Tuning an antibody Fv against a YCII-related domain

The target was a YCII-related domain-containing protein from Chloroflexota, possibly a single domain of the full protein. Its binding site combined a helical surface with a neighbouring strand and an acidic loop.

Target sequence: MGSFSEVPLPDFIYLIHPLREGFFENPTEEENTAMEEHFQYLKTGMHTGQVVLAGPCLDDTFGLVVFQAQDETSAHAFMMEDPSIQKNVMMAELHPFRISLLGTR

The binder was an antibody Fv, numbered here sequentially along each chain.

Starting sequences: VH: EVQLVESGGGLVQPGGSLRLSCAASGFNLGNHLIHWVRQAPGKGLEWVAYILAMWEIMDYADSVKGRFTISADTSKNTAYLQMNSLRAEDTAVYYCARIPPRKRKKKKKRKDYWGQGTLVTVSS VL: DIQMTQSPSSLSASVGDRVTITCRASQDIDDDLAWYQQKPGKAPKLLIYSADNLASGVPSRFSGSGSGTDFTLTISSLQPEDFATYYCQQQTYVYLTFGQGTKVEIK

Backbone model:
Amino acid sequence: MGSFSEVPLPDFIYLIHPLREGFFENPTEEENTAMEEHFQYLKTGMHTGQVVLAGPCLDDTFGLVVFQAQDETSAHAFMMEDPSIQKNVMMAELHPFRISLLGTR
Amino acid sequence: EVQLVESGGGLVQPGGSLRLSCAASGFNLGNHLIHWVRQAPGKGLEWVAYILAMWEIMDYADSVKGRFTISADTSKNTAYLQMNSLRAEDTAVYYCARIPPRKRKKKKKRKDYWGQGTLVTVSS
Amino acid sequence: DIQMTQSPSSLSASVGDRVTITCRASQDIDDDLAWYQQKPGKAPKLLIYSADNLASGVPSRFSGSGSGTDFTLTISSLQPEDFATYYCQQQTYVYLTFGQGTKVEIK
């Protein structure tokens, strides 16, 4: 007996922080390139519907990605494919999440 | 060395348009908050707009919303301020500046970078 | 938007005087306040950030204090090069708001 409501994919978040002291003040060329690729990675995820929202804290506290994946393994893989993480520019932490409220802009 | 150089100022009639440039060197402009701040003759400093180009984030002071557009061309490492429907009260020296955001955690050294300014005169 | 009110708008002082300039924010901005010095024809120069931190190369005669809504810039012994206009500036949010400025003139 199945649910009559559509069962959405589970939600996840990952937070990112720079690995290197001084990143925000004076990023290297390699770091800049990785972050450009990171933005494009997230834009692609937005277009495919996998990324729900993403953005930086404008006080440099953290970056946030809210996304959907089938399970924790898939969520971890999506996070680890982020170029900012692959290139060791950012560290990340993955959390299961639930979008309980979503406003309109 | 980090430098910002404004250009494009001049004399323009009310209702006219002008585009200012802020050429950056010594850093990648797209990764930093770039502000435009203006100063009318004999008056104080007034924030105009900011851009964080890599993230396509910008905002404007209420006094210029709908008339001014901030943008950047990261391949030229340059920010722009497109000013339309200019008014006499827009007469000012316009500065571009790289000003880091506030820090919530540990005290961090702060370094501002300002250009020399470019004069815009809006007069008949 | 956050408004910043400086006092006084101008003052006259002699070399060696202690000068105090105040800045009031229209709402709590924690310690997210900077002070700038500006001389005619020049861009503003950062003096103090985070309410009480001296920027690099700024003489120790400059000091800042305050948190919340009330802030003070003090020049302990005014020097000839300190005759300028001073601005406070909030950055609690990404947009900036400046005080109207305080002109410090030679008496």
């Amino acid at each position: 007996m199945g649910s009559f409501s559509e069962v959405p994919l589970p939600d996840f978040i990952y937070l990112i922080h720079p690995l290197r002291e001084g990143f925000f003040e004076n990023p290297t060329e390699e770091e800049n390139t990785a972050m450009e690729e990171h933005f494009q990675y997230l834009k692609t995820g937005m277009h495919t519907g996998q990324v729900v929202l993403a953005g930086p804290c404008l006080d440099d506290t953290f970056g946030l990605v809210v996304f959907q994946a089938q399970d924790e393994t898939s969520a971890h893989a999506f996070m680890m494919e982020d170029p900012s993480i692959q290139k060791n520019v950012m560290m990340a932490e993955l959390h299961p999440f639930r979008i309980s409220l979503l406003g309109t802009r | 060395e980090v430098q910002l150089v404004e250009s494009g100022g001049g004399l323009v009639q009310p209702g006219g348009s002008l585009r200012l440039s802020c050429a950056a060197s010594g850093f990648n402009l797209g990764n930093h908050l770039i502000h435009w701040v203006r100063q009318a003759p004999g008056k104080g400093l007034e924030w105009v707009a900011y851009i964080l180009a890599m993230w396509e984030i910008m905002d404007y002071a209420d006094s210029v919303k709908g008339r001014f557009t901030i943008s950047a061309d990261t391949s030229k490492n340059t920010a722009y301020l497109q000013m339309n429907s200019l008014r006499a009260e827009d007469t000012a020296v316009y500065y571009c500046a790289r000003i880091p955001p506030r820090k919530r955690k540990k005290k961090k050294k702060r370094k501002d970078y300002w250009g020399q300014g470019t004069l815009v005169t809006v007069s008949s | 938007d956050i408004q910043m009110t400086q006092s006084p708008s101008s003052l006259s002082a002699s070399v060696g005087d202690r000068v105090t300039i105040t800045c009031r924010a229209s709402q709590d901005i924690d310690d997210d306040l900077a002070w700038y010095q500006q001389k005619p024809g020049k861009a503003p120069k950062l003096l103090i950030y985070s309410a009480d931190n001296l920027a690099s190369g700024v003489p120790s005669r400059f000091s800042g204090s305050g948190s919340g809504t009330d802030f003070t810039l003090t020049i302990s012994s005014l020097q000839p090069e300190d005759f300028a206009t001073y601005y406070c500036q909030q950055q609690t949010y990404v947009y900036l708001t400046f005080g109207q400025g305080t002109k410090v003139e030679i008496k």

All structures and outcomes described here were computed predictions, and none was checked by experiment.

In the starting model, heavy-chain CDR-H1 lay against target Asn32. CDR-H2 covered a largely nonpolar patch formed by target Met35, Phe39, Pro56 and Leu58, while the basic CDR-H3 faced target Glu21, Glu25, Asp59 and Asp60. Each mutant was made from the best design so far, called the baseline, and compared with it.

In the heavy-chain R104Y mutant, the binder's predicted hold on the target was far weaker. Arg104, in CDR-H3, had rested against target Asp59, and with tyrosine the complex could not be modelled reliably. Losing a flexible, positive side chain beside an acidic loop was a plausible cause.

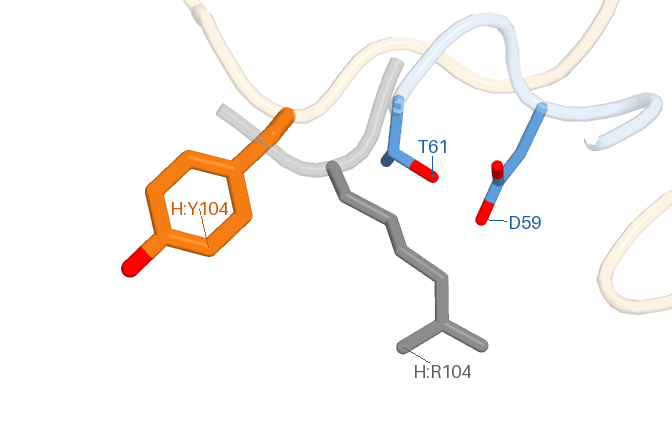
Heavy-chain R104Y is shown near target Asp59 and Thr61, with the old side chain gray, the new one orange and target residues blue. Here and below, any dashes link polar atoms that lie close in one sampled model; the description keeps to bonds found in a majority of the models.

With heavy-chain L52G and K103L installed, the Fv was predicted to be a much inferior binder. Leu52 in CDR-H2 had only grazed target Leu58, whereas Lys103 in CDR-H3 had formed salt bridges with target Glu25 and Asp60. No dependable binding arrangement emerged. Glycine may have loosened its loop, and leucine could not pair with acids, but the effects could not be separated.

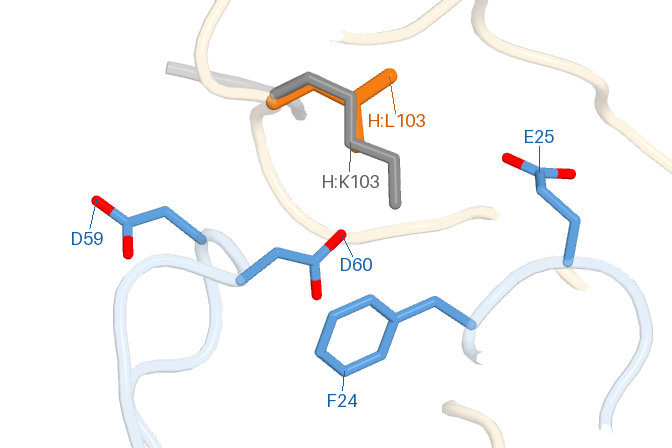
Heavy-chain K103L is shown with target Phe24, Glu25, Asp59 and Asp60.

Relative to the baseline, heavy-chain P101I sharply lowered predicted affinity. Pro101 in CDR-H3 had sat against target Leu58 and Asp59, and the mutant's placement was uncertain. Isoleucine is also nonpolar, so the ring's compact shape or its restraint on the backbone probably mattered.

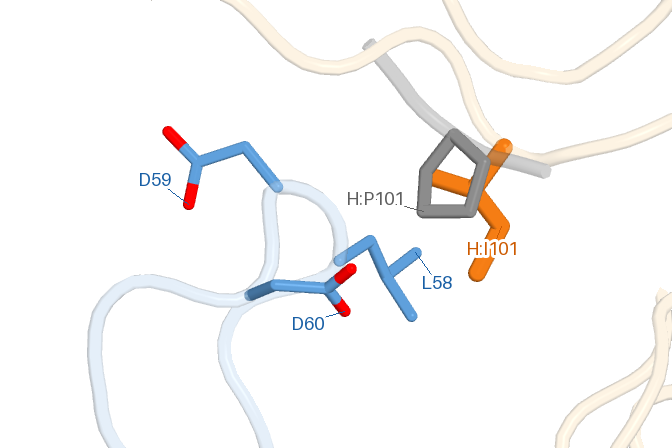
Heavy-chain P101I is shown with target Leu58, Asp59 and Asp60.

The heavy-chain L52I mutant seemed, in the model, to bind far less strongly than the baseline. Leu52 had made only glancing contact with target Leu58, yet the mutant could not be docked convincingly. That contact did not explain the loss, although isoleucine's branching near the backbone may have disturbed CDR-H2.

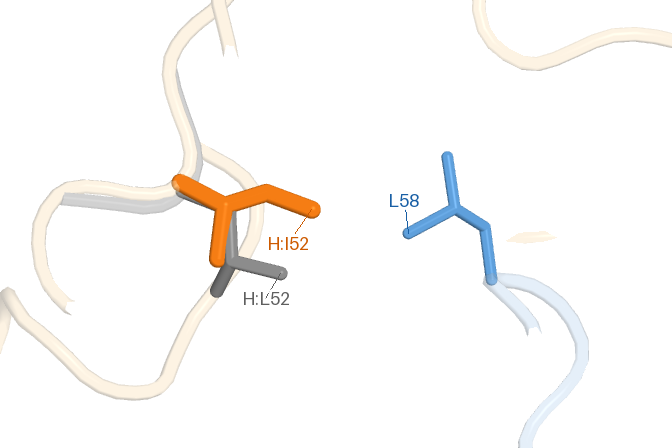
Heavy-chain L52I is shown beside target Leu58.

Swapping in heavy-chain R104F left a weaker predicted binder. Where arginine had leaned on target Asp59, phenylalanine found no lasting contact. Together with the tyrosine result, this suggested that an uncharged ring was a poor substitute beside the acidic loop.

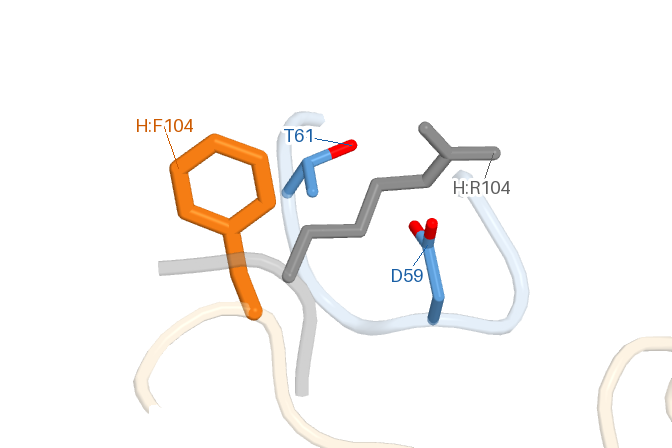
Heavy-chain R104F is shown with target Asp59 and Thr61.

In the mutant carrying heavy-chain N31D and R98K, the computed hold on the target was much weaker. Asn31 in CDR-H1 had hydrogen-bonded to target Asn32, and Arg98 in CDR-H3 had brushed target Glu25. The mutant had no trustworthy bound structure. Added negative charge may have suited this acidic site poorly, but neither swap was tested alone.

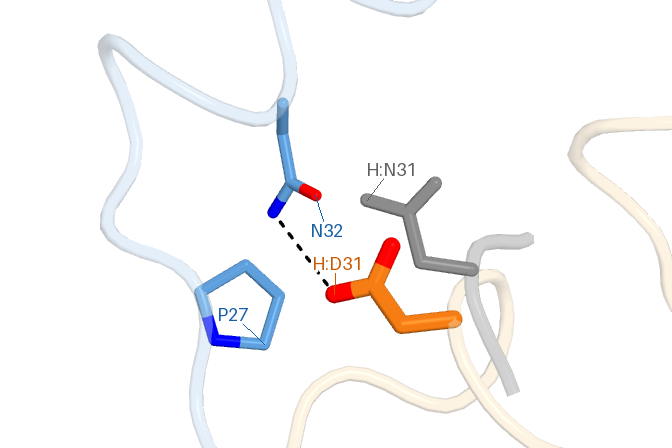
Heavy-chain N31D is shown with target Pro27 and Asn32.

With heavy-chain N28Y and W55F installed, the Fv was predicted to be a superior binder. In CDR-H1, Tyr28 kept asparagine's contact with target Asn32 and reached farther along the helix, lying against Glu36 and hydrogen-bonding to it. In CDR-H2, Phe55 retained target Phe39 and Pro56 but gave up tryptophan's contacts with His38 and Gly55. The new hydrogen bond was an attractive explanation, though this pair alone could not establish it. Both swaps entered the baseline.

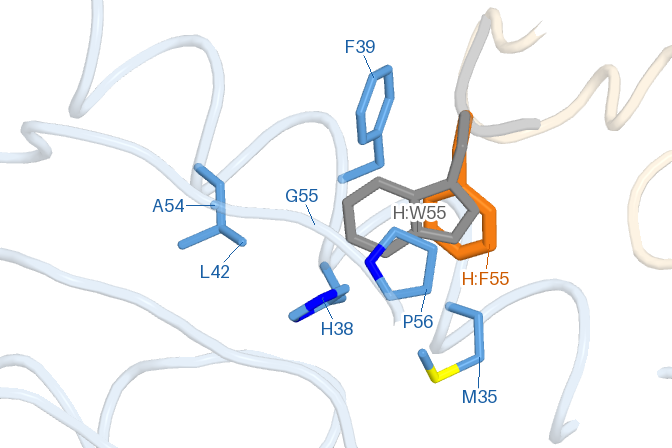
Heavy-chain W55F is shown among target residues including His38, Phe39, Gly55 and Pro56.

Against this new baseline, heavy-chain K103R raised predicted affinity. Lysine had bridged to target Glu25 and Asp60, while arginine in this model kept only the packing and salt bridge at Asp60. The contacts therefore did not explain the gain, although the broad guanidinium group may have paired better with the carboxylate. Arg103 was carried forward.

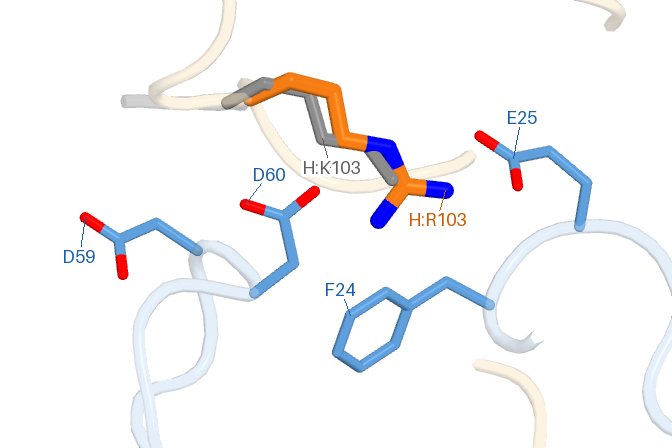
Heavy-chain K103R is shown with target Phe24, Glu25, Asp59 and Asp60.

The heavy-chain P100D mutant appeared by prediction to bind less strongly than the baseline. Neither residue at this CDR-H3 position held a persistent contact with the target, and a new hydrogen bond from heavy-chain Arg98 to the backbone of target Glu25 did not compensate. The cost may have come from a looser loop or from negative charge near an acidic surface.

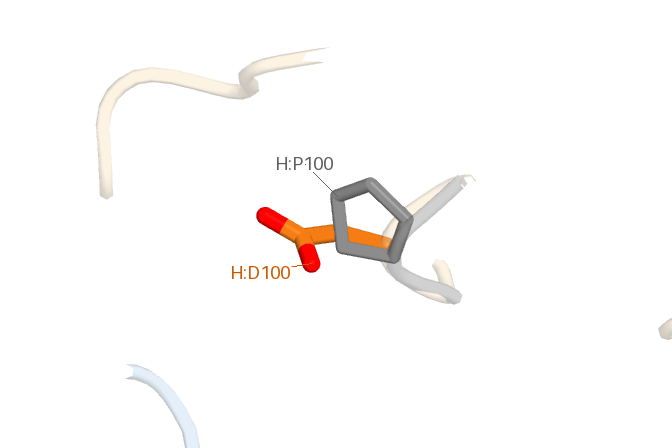
Heavy-chain P100D is shown, with no target residue close enough to be drawn.

Swapping in heavy-chain Y28H and R104H gave a weaker binder in the model. His28 preserved the contact with target Asn32 and the hydrogen bond to Glu36. Arg104, which in this baseline lay against target Thr61, gave way to a histidine that merely skimmed Asp59 and Thr61. Heavy-chain Asn31 gained a contact with target Pro27. The loss fitted the earlier results for rings at position 104, but either swap could have contributed.

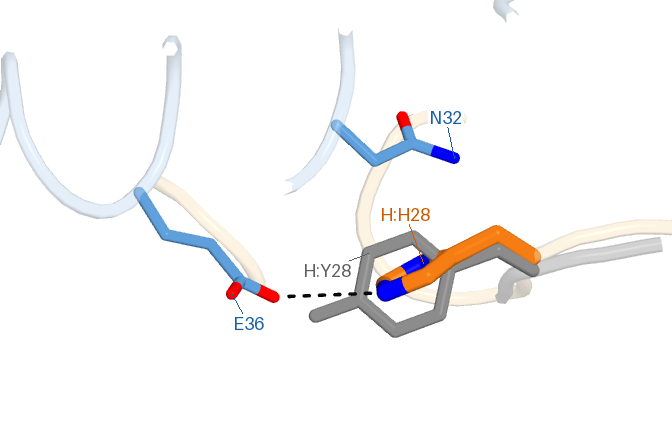
Heavy-chain Y28H is shown with target Asn32 and Glu36.

In the heavy-chain F55W mutant, the predicted hold was essentially unchanged. Tryptophan regained target His38 and Gly55 alongside Phe39 and Pro56, while heavy-chain Arg104 lost touch with target Thr61. The larger ring brought no net benefit, which suggested that Tyr28 had driven the earlier paired gain. Phe55 stayed.

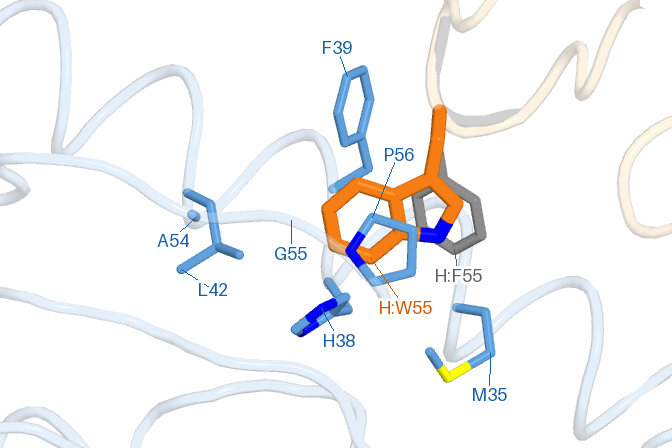
Heavy-chain F55W is shown among target residues including His38, Phe39, Gly55 and Pro56.

With heavy-chain N31S installed, the Fv was expected to be a better binder. Asparagine's hydrogen bond to target Asn32 disappeared, and serine only brushed target Pro27 and Asn32. These contacts did not account for the improvement, though a smaller residue may have let CDR-H1 settle more comfortably. Ser31 joined the baseline.

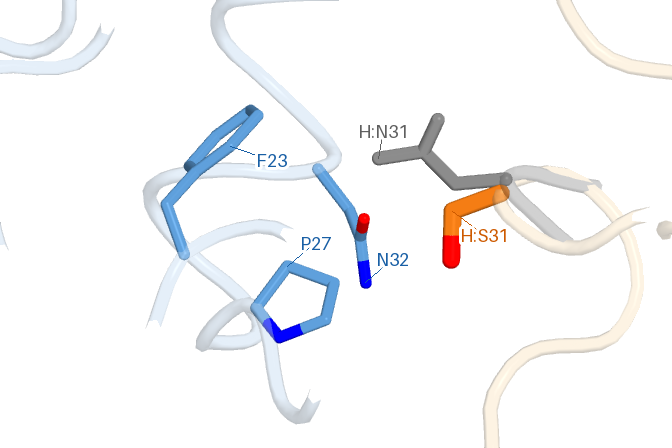
Heavy-chain N31S is shown with target Phe23, Pro27 and Asn32.

Compared with that baseline, heavy-chain F55G greatly lowered computed affinity. The phenyl ring had rested on target Phe39 and Pro56, and without it the Fv could not be placed with confidence. Glycine presumably left this nonpolar patch uncovered and made the loop more mobile.

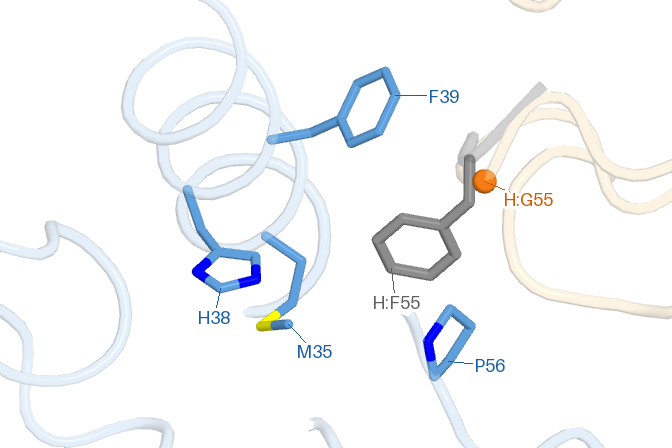
Heavy-chain F55G is laid onto the baseline pose, with target Met35, His38, Phe39 and Pro56.

The heavy-chain R103N mutant seemed, as modelled, to bind about as strongly as the baseline. Arg103, which by now bridged to both target Glu25 and Asp60, was replaced by an asparagine with no stable contact. Neighbouring heavy-chain Arg102 came to rest on target Asp59, so the basic loop may have compensated. Arg103 was retained.

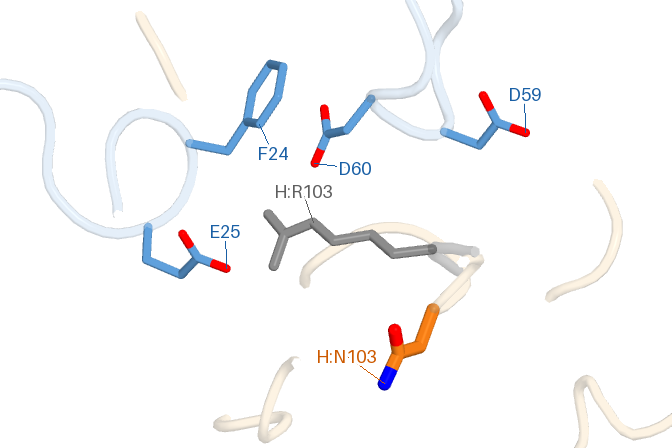
Heavy-chain R103N is shown with target Phe24, Glu25, Asp59 and Asp60.

Swapping in heavy-chain Y28F and R103N left a far weaker predicted binder. Tyr28 had hydrogen-bonded to target Glu36, and Arg103 had paired with target Glu25 and Asp60. No reliable complex was obtained for the mutant. Because R103N alone had been tolerated, the result pointed to the missing tyrosine hydroxyl, either by itself or combined with the lost salt bridges.

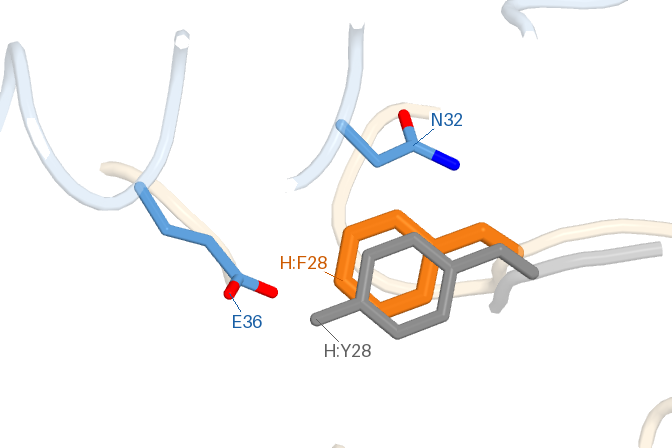
Heavy-chain Y28F is shown with target Asn32 and Glu36.

In the heavy-chain F55Y mutant, the modelled hold on the target was about the same. Tyrosine lay against target Phe39 and Pro56 just as phenylalanine had. The ring apparently did the work, with little effect from the hydroxyl, and the baseline kept Phe55.

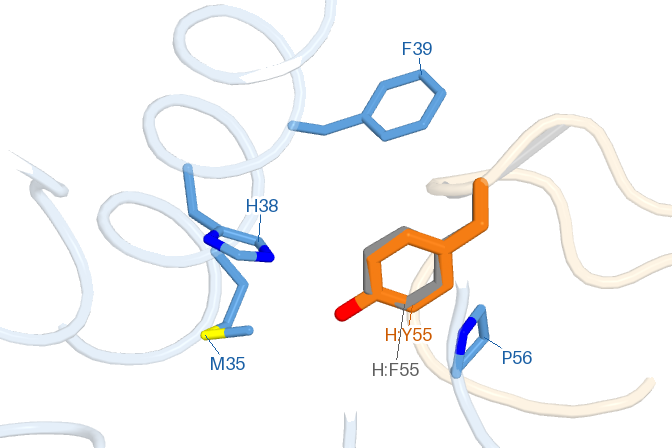
Heavy-chain F55Y is shown with target Met35, His38, Phe39 and Pro56.

With heavy-chain F55I installed, the Fv was predicted to be a greatly inferior binder. Once the ring against target Phe39 and Pro56 was gone, the binding arrangement became uncertain. Hydrophobicity alone seemed insufficient, probably because a short, branched side chain could not reproduce the reach and flat face of an aromatic ring.

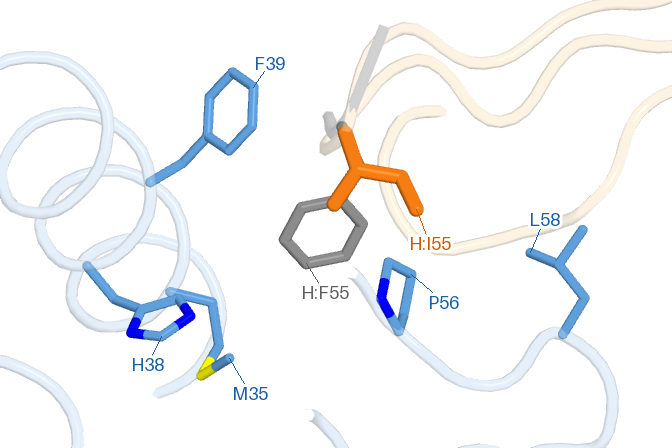
Heavy-chain F55I is laid onto the baseline pose, with target Met35, His38, Phe39, Pro56 and Leu58.

Relative to the baseline, heavy-chain S31K lowered predicted affinity. Serine had scarcely met target Pro27 and Asn32, whereas lysine pressed against Phe23 and Pro27. The added contact did not help, perhaps because it placed a long, charged side chain against nonpolar residues.

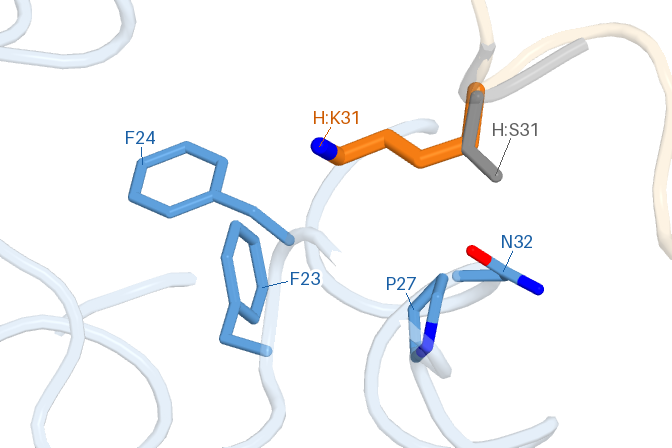
Heavy-chain S31K is shown with target Phe23, Phe24, Pro27 and Asn32.

The best design overall carried heavy-chain N28Y, N31S, W55F and K103R. It was predicted to bind far better than the starting Fv, and its interface was modelled with confidence.

Final sequences: VH: EVQLVESGGGLVQPGGSLRLSCAASGFYLGSHLIHWVRQAPGKGLEWVAYILAMFEIMDYADSVKGRFTISADTSKNTAYLQMNSLRAEDTAVYYCARIPPRRRKKKKKRKDYWGQGTLVTVSS VL: DIQMTQSPSSLSASVGDRVTITCRASQDIDDDLAWYQQKPGKAPKLLIYSADNLASGVPSRFSGSGSGTDFTLTISSLQPEDFATYYCQQQTYVYLTFGQGTKVEIK

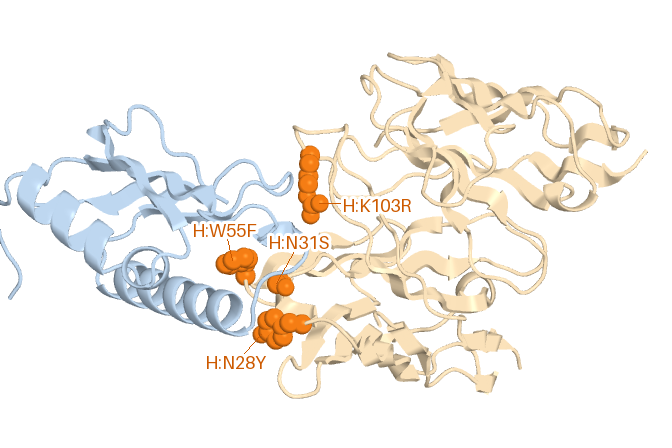
The whole final complex is shown with the target pale blue, the binder pale orange and the side chains that differ from the start as orange spheres.

Taken together, the predictions favored an aromatic ring at heavy-chain position 55 against target Phe39 and Pro56, with phenylalanine, tyrosine and tryptophan serving about equally. Around it, heavy-chain Met54 met target Met35 and Glu36, heavy-chain Glu56 paired with target Lys43, and heavy-chain Ile57 and light-chain Val94 covered target Leu58, although these positions were never varied. In CDR-H1, the models preferred tyrosine at position 28, able to hydrogen-bond to target Glu36, and a small serine at position 31. Facing the acidic loop, they preferred a basic CDR-H3 that kept Pro100, Pro101 and Arg104, with arginine rather than lysine at position 103, where asparagine was also tolerated as a lone swap.

The heavy-chain changes that the predictions disfavored were glycine or isoleucine at position 55, lysine at 31, aromatic rings at 104, and replacement of Leu52 or either CDR-H3 proline. They also argued against removing the Tyr28 hydroxyl and the Arg103 charge together.